# Editing a nanobody against a HicB family antitoxin

The site on this type II toxin-antitoxin system HicB family antitoxin, from Bacillota, posed a mixed chemical problem. Nonpolar side chains lay among many carboxylates, so a binder had to cover the former without burying the latter unpaired. All structures and binding changes described here were predicted by computation, not observed.

Target sequence: MDKYLFFAKFTVAEEGGYCISFPELEGCFSECDTIEEGMKNAKEVLELFLWGLEEDEEDIPNSMKPEDIELEKGEFLIPISVYMPIVREEMNNKTVNKNLTLPYWLNKEAMKHKINFSQILQEGLKEVLGITEKKRV

Starting nanobody: QVQLQESGGGLVQAGGSLRLSCAASGTIDNVVMDGWYRQAPGKERELVAGIFDNGHKYYADSVKSRFTISRDNAKNTVYLQMNSLKPEDTAVYYCAAAASGVPPSTYWGQGTQVTVSS

Predicted starting complex, target first:
């Protein structure tokens, strides 16, 4: 499914600003000092949460209708829409850090020859996985 | 591996007080919210109190003014002071830490029983 709408629940904090939660999404929280910041933060955390569910092959809950969400004094809802193809594209293009260990002699030799460890690792992984790039940039 | 451990649960008379503690065995990076959840038999787990990284505090309406959440960052410990306890507060209480990340994740404690007798 490519498009989602969830209602972010904003709760006025006693110390000022807002706490942000999603009723259907346990563990999906954010916070803000202003509503404008909160809308941005809510969208960001929702996108990452849904991406995580997809990556773990977990079901994404149906969003509640806004009239079914119980609100206490000082709470309100803001609808947050997500378009997952853009999120998936962004995550697929991110680089990640990997902590690796090498035999001392091999590391020493590679450093003497100024080997680009990241490039070698990527080339090696693509070879093992049978991935062929059409053109290098 | 960071572990969360609750303590302070037990049996108490209605109108009494308990203080729950949640100690982390190490530092959890990028915690957005430290929370206390509860689950009564046959019911869904619910968030009853949370303290956010910026200091904002959340309380469920059913515990507002009776429960107080606090955090001691030096001890990696989160507290829940529960006053004016009612039989309806009887549940297993879990602490949890919601961490930001790619993707966001939640660390859970084992749970501690709170029983409020009339």
């Amino acid at each position: 499914m490519d498009k989602y709408l969830f209602f972010a629940k904003f709760t006025v904090a006693e110390e000022g600003g807002y706490c942000i939660s999603f009723p259907e999404l346990e563990g999906c929280f954010s916070e803000c000092d202003t509503i404008e910041e909160g809308m941005k933060n809510a969208k960001e955390v929702l996108e990452l949460f849904l991406w995580g569910l997809e990556e773990d092959e977990e079901d994404i809950p149906n969003s509640m209708k806004p009239e079914d969400i119980e609100l206490e004094k000082g709470e309100f809802l803001i609808p947050i829409s997500v378009y997952m193809p853009i999120v998936r594209e962004e995550m697929n293009n991110k680089t990640v850090n990997k902590n690796l260990t090498l035999p001392y002699w091999l590391n020493k030799e590679a450093m003497k020859h100024k080997i680009n460890f990241s490039q070698i690792l990527q080339e090696g992984l693509k070879e093992v996985l049978g991935i062929t790039e059409k053109k290098r940039v | 591996q960071v572990q969360l451990q609750e303590s302070g649960g037990g049996l108490v008379q209605a109108g009494g007080s308990l203080r729950l503690s949640c100690a982390a065995s190490g530092t959890i990076d990028n915690v957005v919210m430290d929370g206390w959840y509860r689950q009564a038999p046959g019911k869904e787990r619910e968030l009853v109190a949370g303290i956010f990284d910026n200091g904002h505090k959340y309380y469920a309406d059913s515990v507002k003014s009776r429960f107080t959440i606090s955090r001691d960052n030096a001890k990696n410990t989160v507290y829940l002071q529960m006053n004016s306890l009612k039989p309806e507060d009887t549940a297993v209480y879990y602490c949890a830490a919601a961490a930001s990340g790619v993707p966001p994740s939640t660390y859970w404690g084992q749970g501690t029983q709170v029983t409020v007798s009339s």

Numbering ran sequentially along each chain, without an antibody scheme. Edited residues were always the binder's, and their contact partners the target's. Each mutant was built on and compared with the current lead, initially the starting nanobody.

## Met33 to Tyr, Tyr58 to Asn

Met33 in CDR1 rested on target Phe29, while Tyr58 in CDR2 had no consistent partner. Once both edits were considered, binding was expected to decrease sharply, and they were dropped. No reliable complex emerged. Tyrosine may have crowded Phe29, but the edits were not separated.

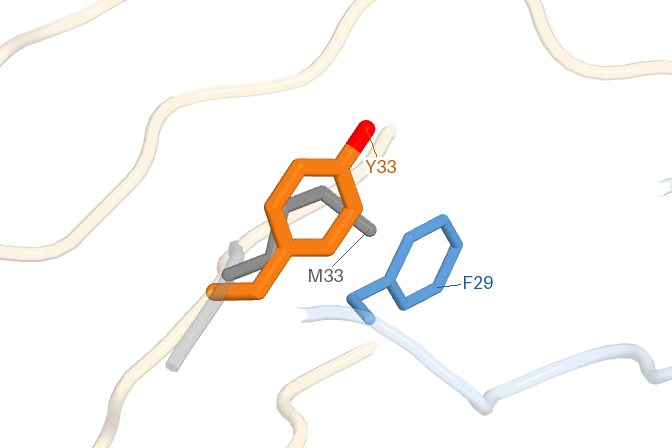
Met33 to Tyr near target Phe29, overlaid on the earlier pose, with the old side chain gray, the new one orange and target residues blue. Dashes in these pictures mark polar contacts in a single prediction; the text goes by what most predictions agree on, which may be fewer bonds.

## Asn54 to Ser, Tyr58 to Met

Asn54 in CDR2 lay against target Glu31 and made a backbone hydrogen bond to it; Tyr58 lacked a steady contact. The mutant seemed, in prediction, to bind more strongly and became the current lead. Ser54 hydrogen-bonded to Glu15 and Glu31, while Met58 grazed Ser21. A small hydroxyl plausibly suited the two carboxylates, although either edit could have contributed.

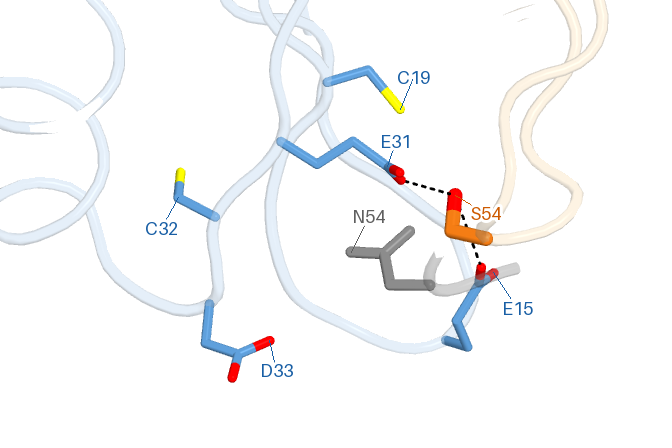
Asn54 to Ser near target Glu15 and Glu31.

## Gly101 to Thr, Pro103 to Asn

In CDR3, Gly101 brushed Leu48 and Pro103 sat on Gly52 of a target helix. Against the target, this mutant was predicted to perform worse and was discarded. Thr101 added no contact, and Asn103 only skimmed Gly52 and Asp56, suggesting looser packing on the helix.

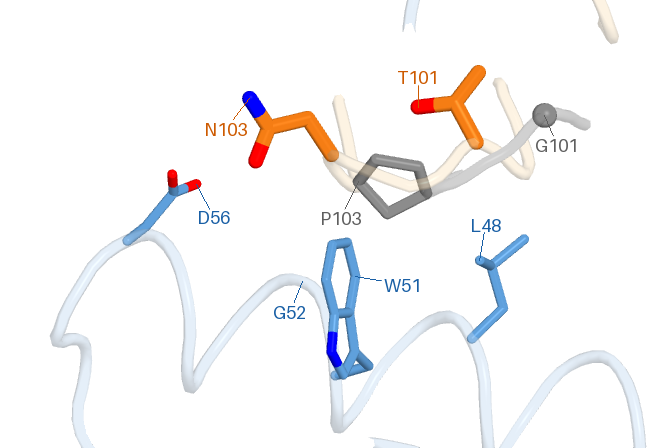
Pro103 to Asn and Gly101 to Thr near target Leu48, Gly52 and Asp56.

## Pro103 to Arg, Pro104 to Ser

These prolines covered target Gly52 and the Leu48–Phe49 pair, respectively. With both edits, the modelled complex was less stable, and neither was kept. Arg103 lay on Trp51 and formed a salt bridge with Asp56, but Ser104 retained only Phe49, and binder Val102 also left Leu48. The charge pair apparently did not repay the lost nonpolar contact.

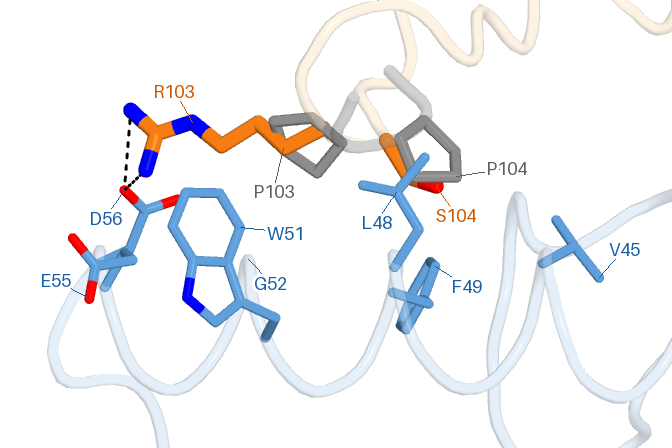
Pro103 to Arg and Pro104 to Ser near target Leu48, Phe49, Trp51 and Asp56.

## His56 to Arg, Ala98 to His, Pro103 to Tyr

His56 in CDR2 contacted target Thr11, Ala13 and Cys19; in CDR3, Ala98 touched Phe29 and Pro103 touched Gly52. With all three edits included, binding was expected to increase greatly, and the mutant became the current lead.

Arg56 kept Ala13 and Cys19, formed salt bridges with Glu31 and Asp33, and hydrogen-bonded to the backbone of Gly16 and Cys32. His98 covered Gly27 and Phe29. Tyr103 lay across Trp51, Glu55 and Asp56, hydrogen-bonding to the last. Binder Lys57 also gained a salt bridge with target Glu15. Arginine and tyrosine each offer both packing surface and hydrogen-bond donors, which probably suited this mixed site, but no edit was isolated.

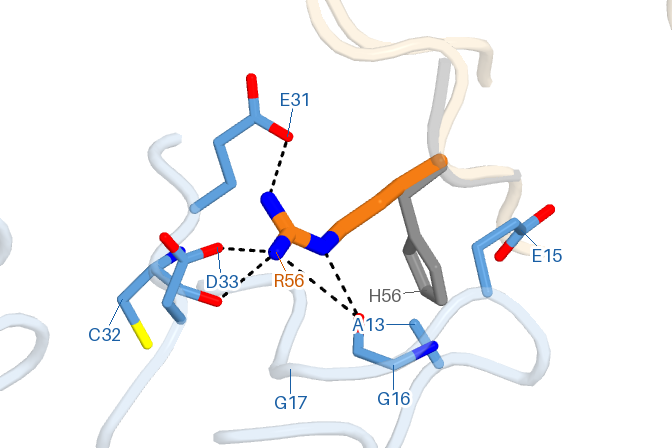
His56 to Arg near target Gly16, Glu31, Cys32 and Asp33, with the old binder overlaid on the new pose.

## Met33 to Glu, Arg56 to Asn, Tyr103 to Asn

Met33 touched target Phe29, Arg56 paired with Glu31 and Asp33, and Tyr103 spanned Trp51 to Asp56. The mutant appeared to bind far less strongly in the model and was dropped. Its placement was uncertain. The edits removed a cation and a ring and added an acid, any of which might have mattered.

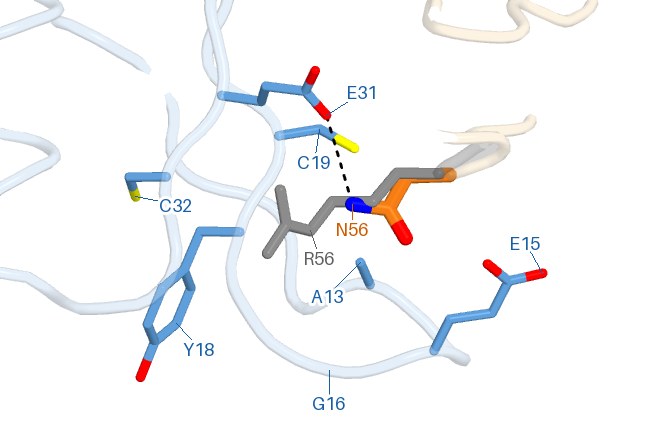
Arg56 to Asn near target Glu15, Cys19 and Glu31.

## Phe52 to Pro, Asp53 to Leu, Gly55 to Pro

In CDR2, Phe52 covered target Cys19, Phe29, Ser30 and Glu31, while Asp53 grazed Glu31 and Gly55 grazed Glu15. Predicted performance was far worse, so the current lead stayed. No dependable pose was obtained. Losing the ring probably cost packing, and two prolines may have distorted the loop.

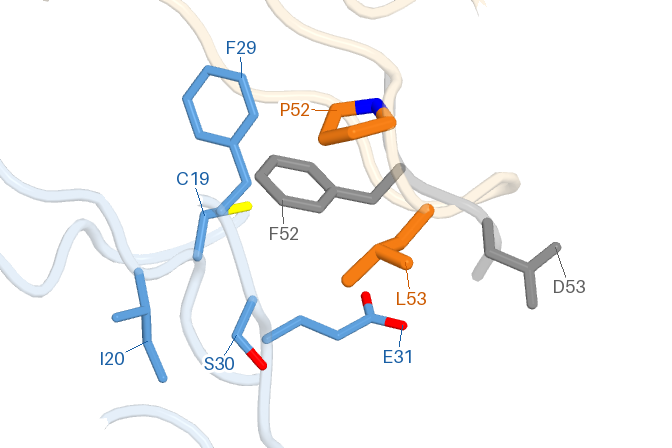
Phe52 to Pro and Asp53 to Leu near target Cys19, Phe29 and Glu31.

## Val32 to Ser, Arg56 to Gly, Pro104 to Ile

Val32 in CDR1 rested on target Phe29, Arg56 bridged Glu31 and Asp33, and Pro104 touched Leu48 and Gly52. Assuming these edits, the computed complex was much less stable, and they were rejected. Ile104 packed against Leu48 and Phe49, but Ser32 hardly reached Phe29, and Gly56 made only a backbone hydrogen bond to Glu15. Binder Lys57 lost its salt bridge too. Lost charge pairing was a likely contributor.

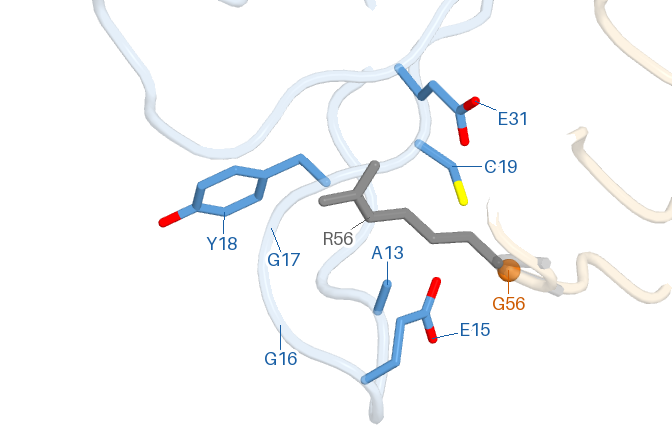
Arg56 to Gly near target Ala13, Glu15 and Glu31.

## Val32 to Thr, Arg56 to Leu, Tyr103 to Phe

Val32 contacted target Phe29, Arg56 engaged Glu31 and Asp33, and Tyr103 hydrogen-bonded to Asp56. Once these edits were made, expected binding fell steeply, and none was retained. Thr32 only brushed Phe29, Leu56 lay against Ala13, Glu15 and Glu31, and Phe103 kept Trp51 and Glu55 but lost Asp56. Nonpolar bulk seemed a poor substitute for polar partners beside these acids.

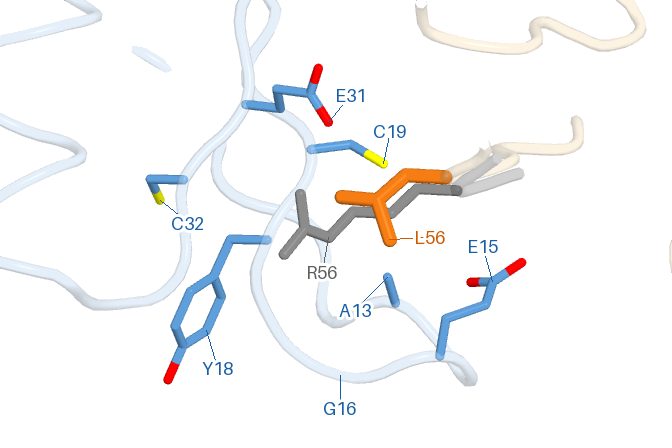
Arg56 to Leu near target Ala13, Glu15 and Glu31.

## Gly55 to Glu, Met58 to Leu

Gly55 skimmed target Glu15, and Met58 now rested on Cys19. The mutant seemed to bind about as strongly in prediction, leaving the current lead unchanged. Binder Glu55 still scarcely met Glu15, perhaps explaining why its charge was tolerated. Leu58 preserved the nonpolar contact with Cys19 and added Thr11.

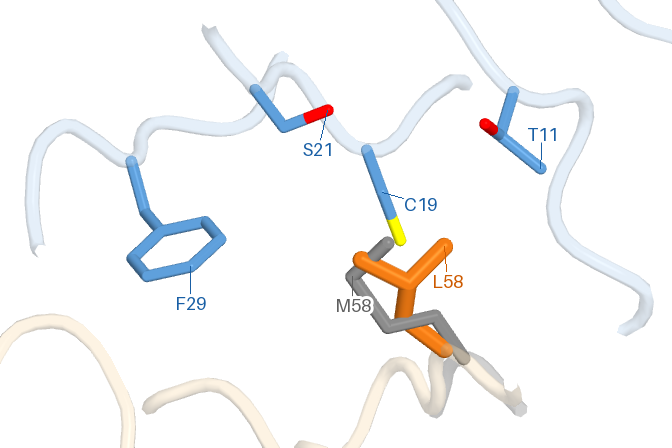
Met58 to Leu near target Thr11 and Cys19.

## Asn30 to Ser, Asp53 to Thr, Pro104 to Leu

Asn30 in CDR1 had no regular partner, Asp53 grazed target Glu31, and Pro104 touched Leu48 and Gly52. Against the target, modelled performance was on par with the current lead, which was kept. Ser30 and Thr53 remained peripheral. Leu104 covered Val45, Leu48 and Phe49, possibly offset by binder Tyr103 losing target Glu55.

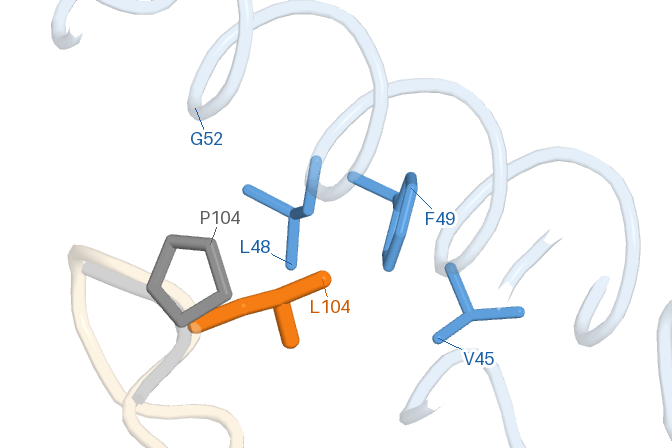
Pro104 to Leu near target Val45, Leu48 and Phe49.

## Val102 to Trp, Tyr103 to His

Val102 lightly touched target Leu48, Trp51 and Met91, while Tyr103 contacted Trp51, Glu55 and Asp56. With these edits, the complex was predicted to be about as stable as before, and they were not adopted. Trp102 reached Val96. His103 lay on Trp51 and Gly52 and kept the Asp56 hydrogen bond, suggesting that another polar ring could serve.

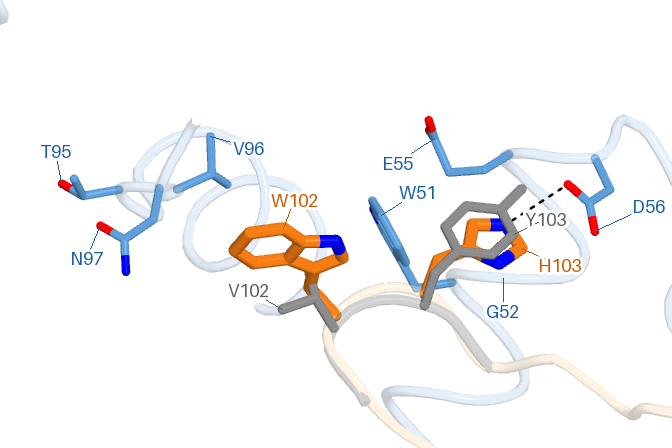
Tyr103 to His and Val102 to Trp near target Trp51, Asp56 and Val96.

## Phe52 to Tyr, Ser54 to Gly, Pro104 to Lys

Phe52 covered target Cys19 and Phe29 through Glu31, Ser54 hydrogen-bonded to Glu31, and Pro104 touched Leu48 and Gly52. Taking the edits together, binding was expected to decrease, and they were discarded. Tyr52 kept the same partners, but Gly54 retained only the backbone bond. Lys104 left Leu48 for Phe49 and Leu53 and paired with Asp56 and Glu58. Those gains may not have covered the losses, which included the contacts of binder Lys57 with Glu15 and Met58 with Cys19.

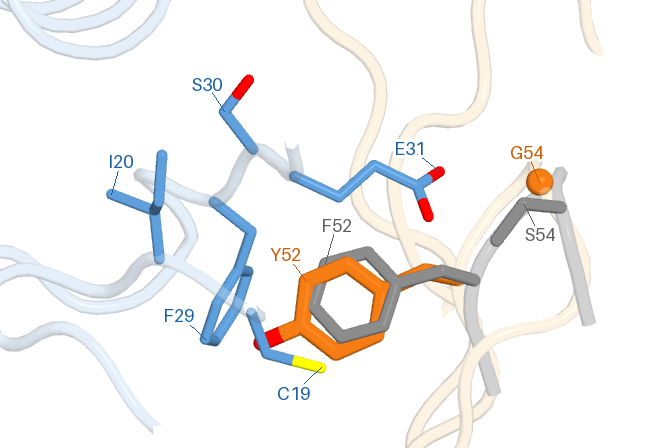
Phe52 to Tyr and Ser54 to Gly near target Cys19, Phe29 and Glu31.

## Phe52 to Thr, Arg56 to Glu

Phe52 lay over target Cys19 and Phe29, and Arg56 paired with Glu31 and Asp33. By prediction, the mutant bound far less strongly and was dropped. No trustworthy pose resulted. Glutamate was presumably repelled by the acids, while threonine offered less packing surface.

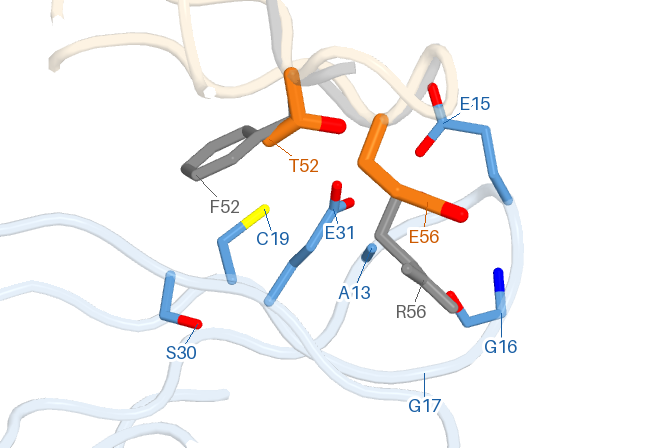
Arg56 to Glu and Phe52 to Thr near target Cys19 and Glu31, overlaid on the earlier pose.

## Phe52 to Tyr, Gly55 to Ala

Phe52 contacted target Cys19, Phe29, Ser30 and Glu31, and Gly55 brushed Glu15. Computed performance was worse, and the current lead stood. Tyr52 added a hydrogen bond to the Ile20 backbone, and Ala55 stayed marginal. However, binder Met58 left Cys19 and binder Asp53 approached the like-charged Glu31. Both Tyr52 mutants lost that Cys19 contact, hinting that the hydroxyl disturbed nearby packing.

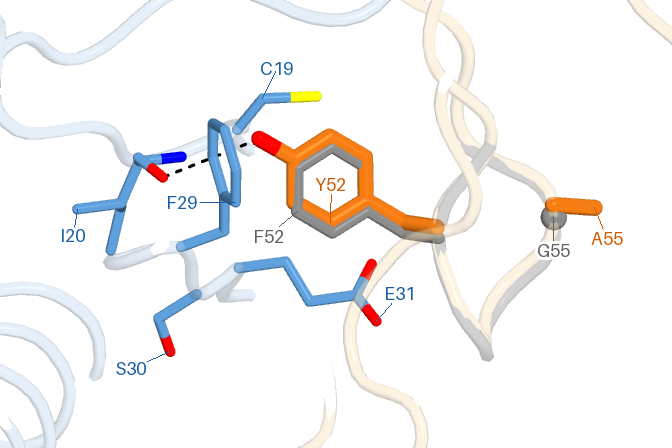
Phe52 to Tyr and Gly55 to Ala near target Cys19, Ile20 and Phe29.

## What the predictions favored

The best design combined Asn54 to Ser, His56 to Arg, Tyr58 to Met, Ala98 to His and Pro103 to Tyr. Its interface was confidently modelled, and its predicted binding far exceeded that of the start.

Final nanobody: QVQLQESGGGLVQAGGSLRLSCAASGTIDNVVMDGWYRQAPGKERELVAGIFDSGRKMYADSVKSRFTISRDNAKNTVYLQMNSLKPEDTAVYYCAAHASGVYPSTYWGQGTQVTVSS

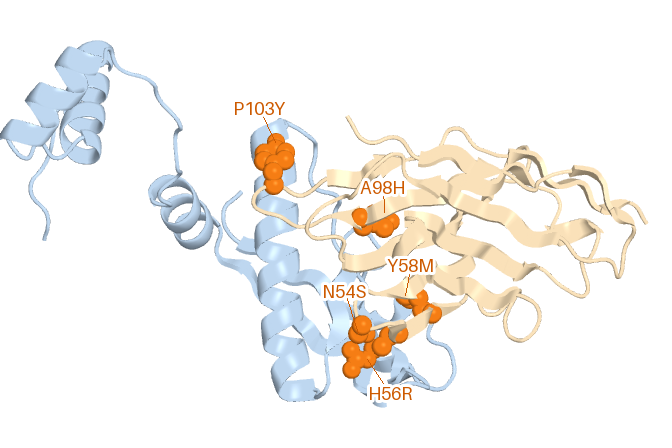
The final complex, with the target pale blue, the binder pale orange and the changed side chains as orange spheres.

The predictions favored cations and hydrogen-bond donors facing the target's acids: binder Arg56 at Glu31 and Asp33, Ser54 at Glu31, and Lys57 at Glu15. Framework Arg45, Tyr37 and Trp108, never edited, met target Glu26. Target Phe29 was covered by binder Val32, Met33, Leu47, Phe52 and His98, and Cys19 suited methionine or leucine at binder position 58. On the helix, the model favored a hydrogen-bonding ring at binder position 103, between target Trp51 and Asp56, and proline or leucine at position 104, over Leu48.

Although edits were never tested singly, the results argued against replacing binder Arg56 or Phe52, putting small polar residues at positions 32 or 103, introducing prolines into CDR2, and trading packing on target Leu48 for extra salt bridges.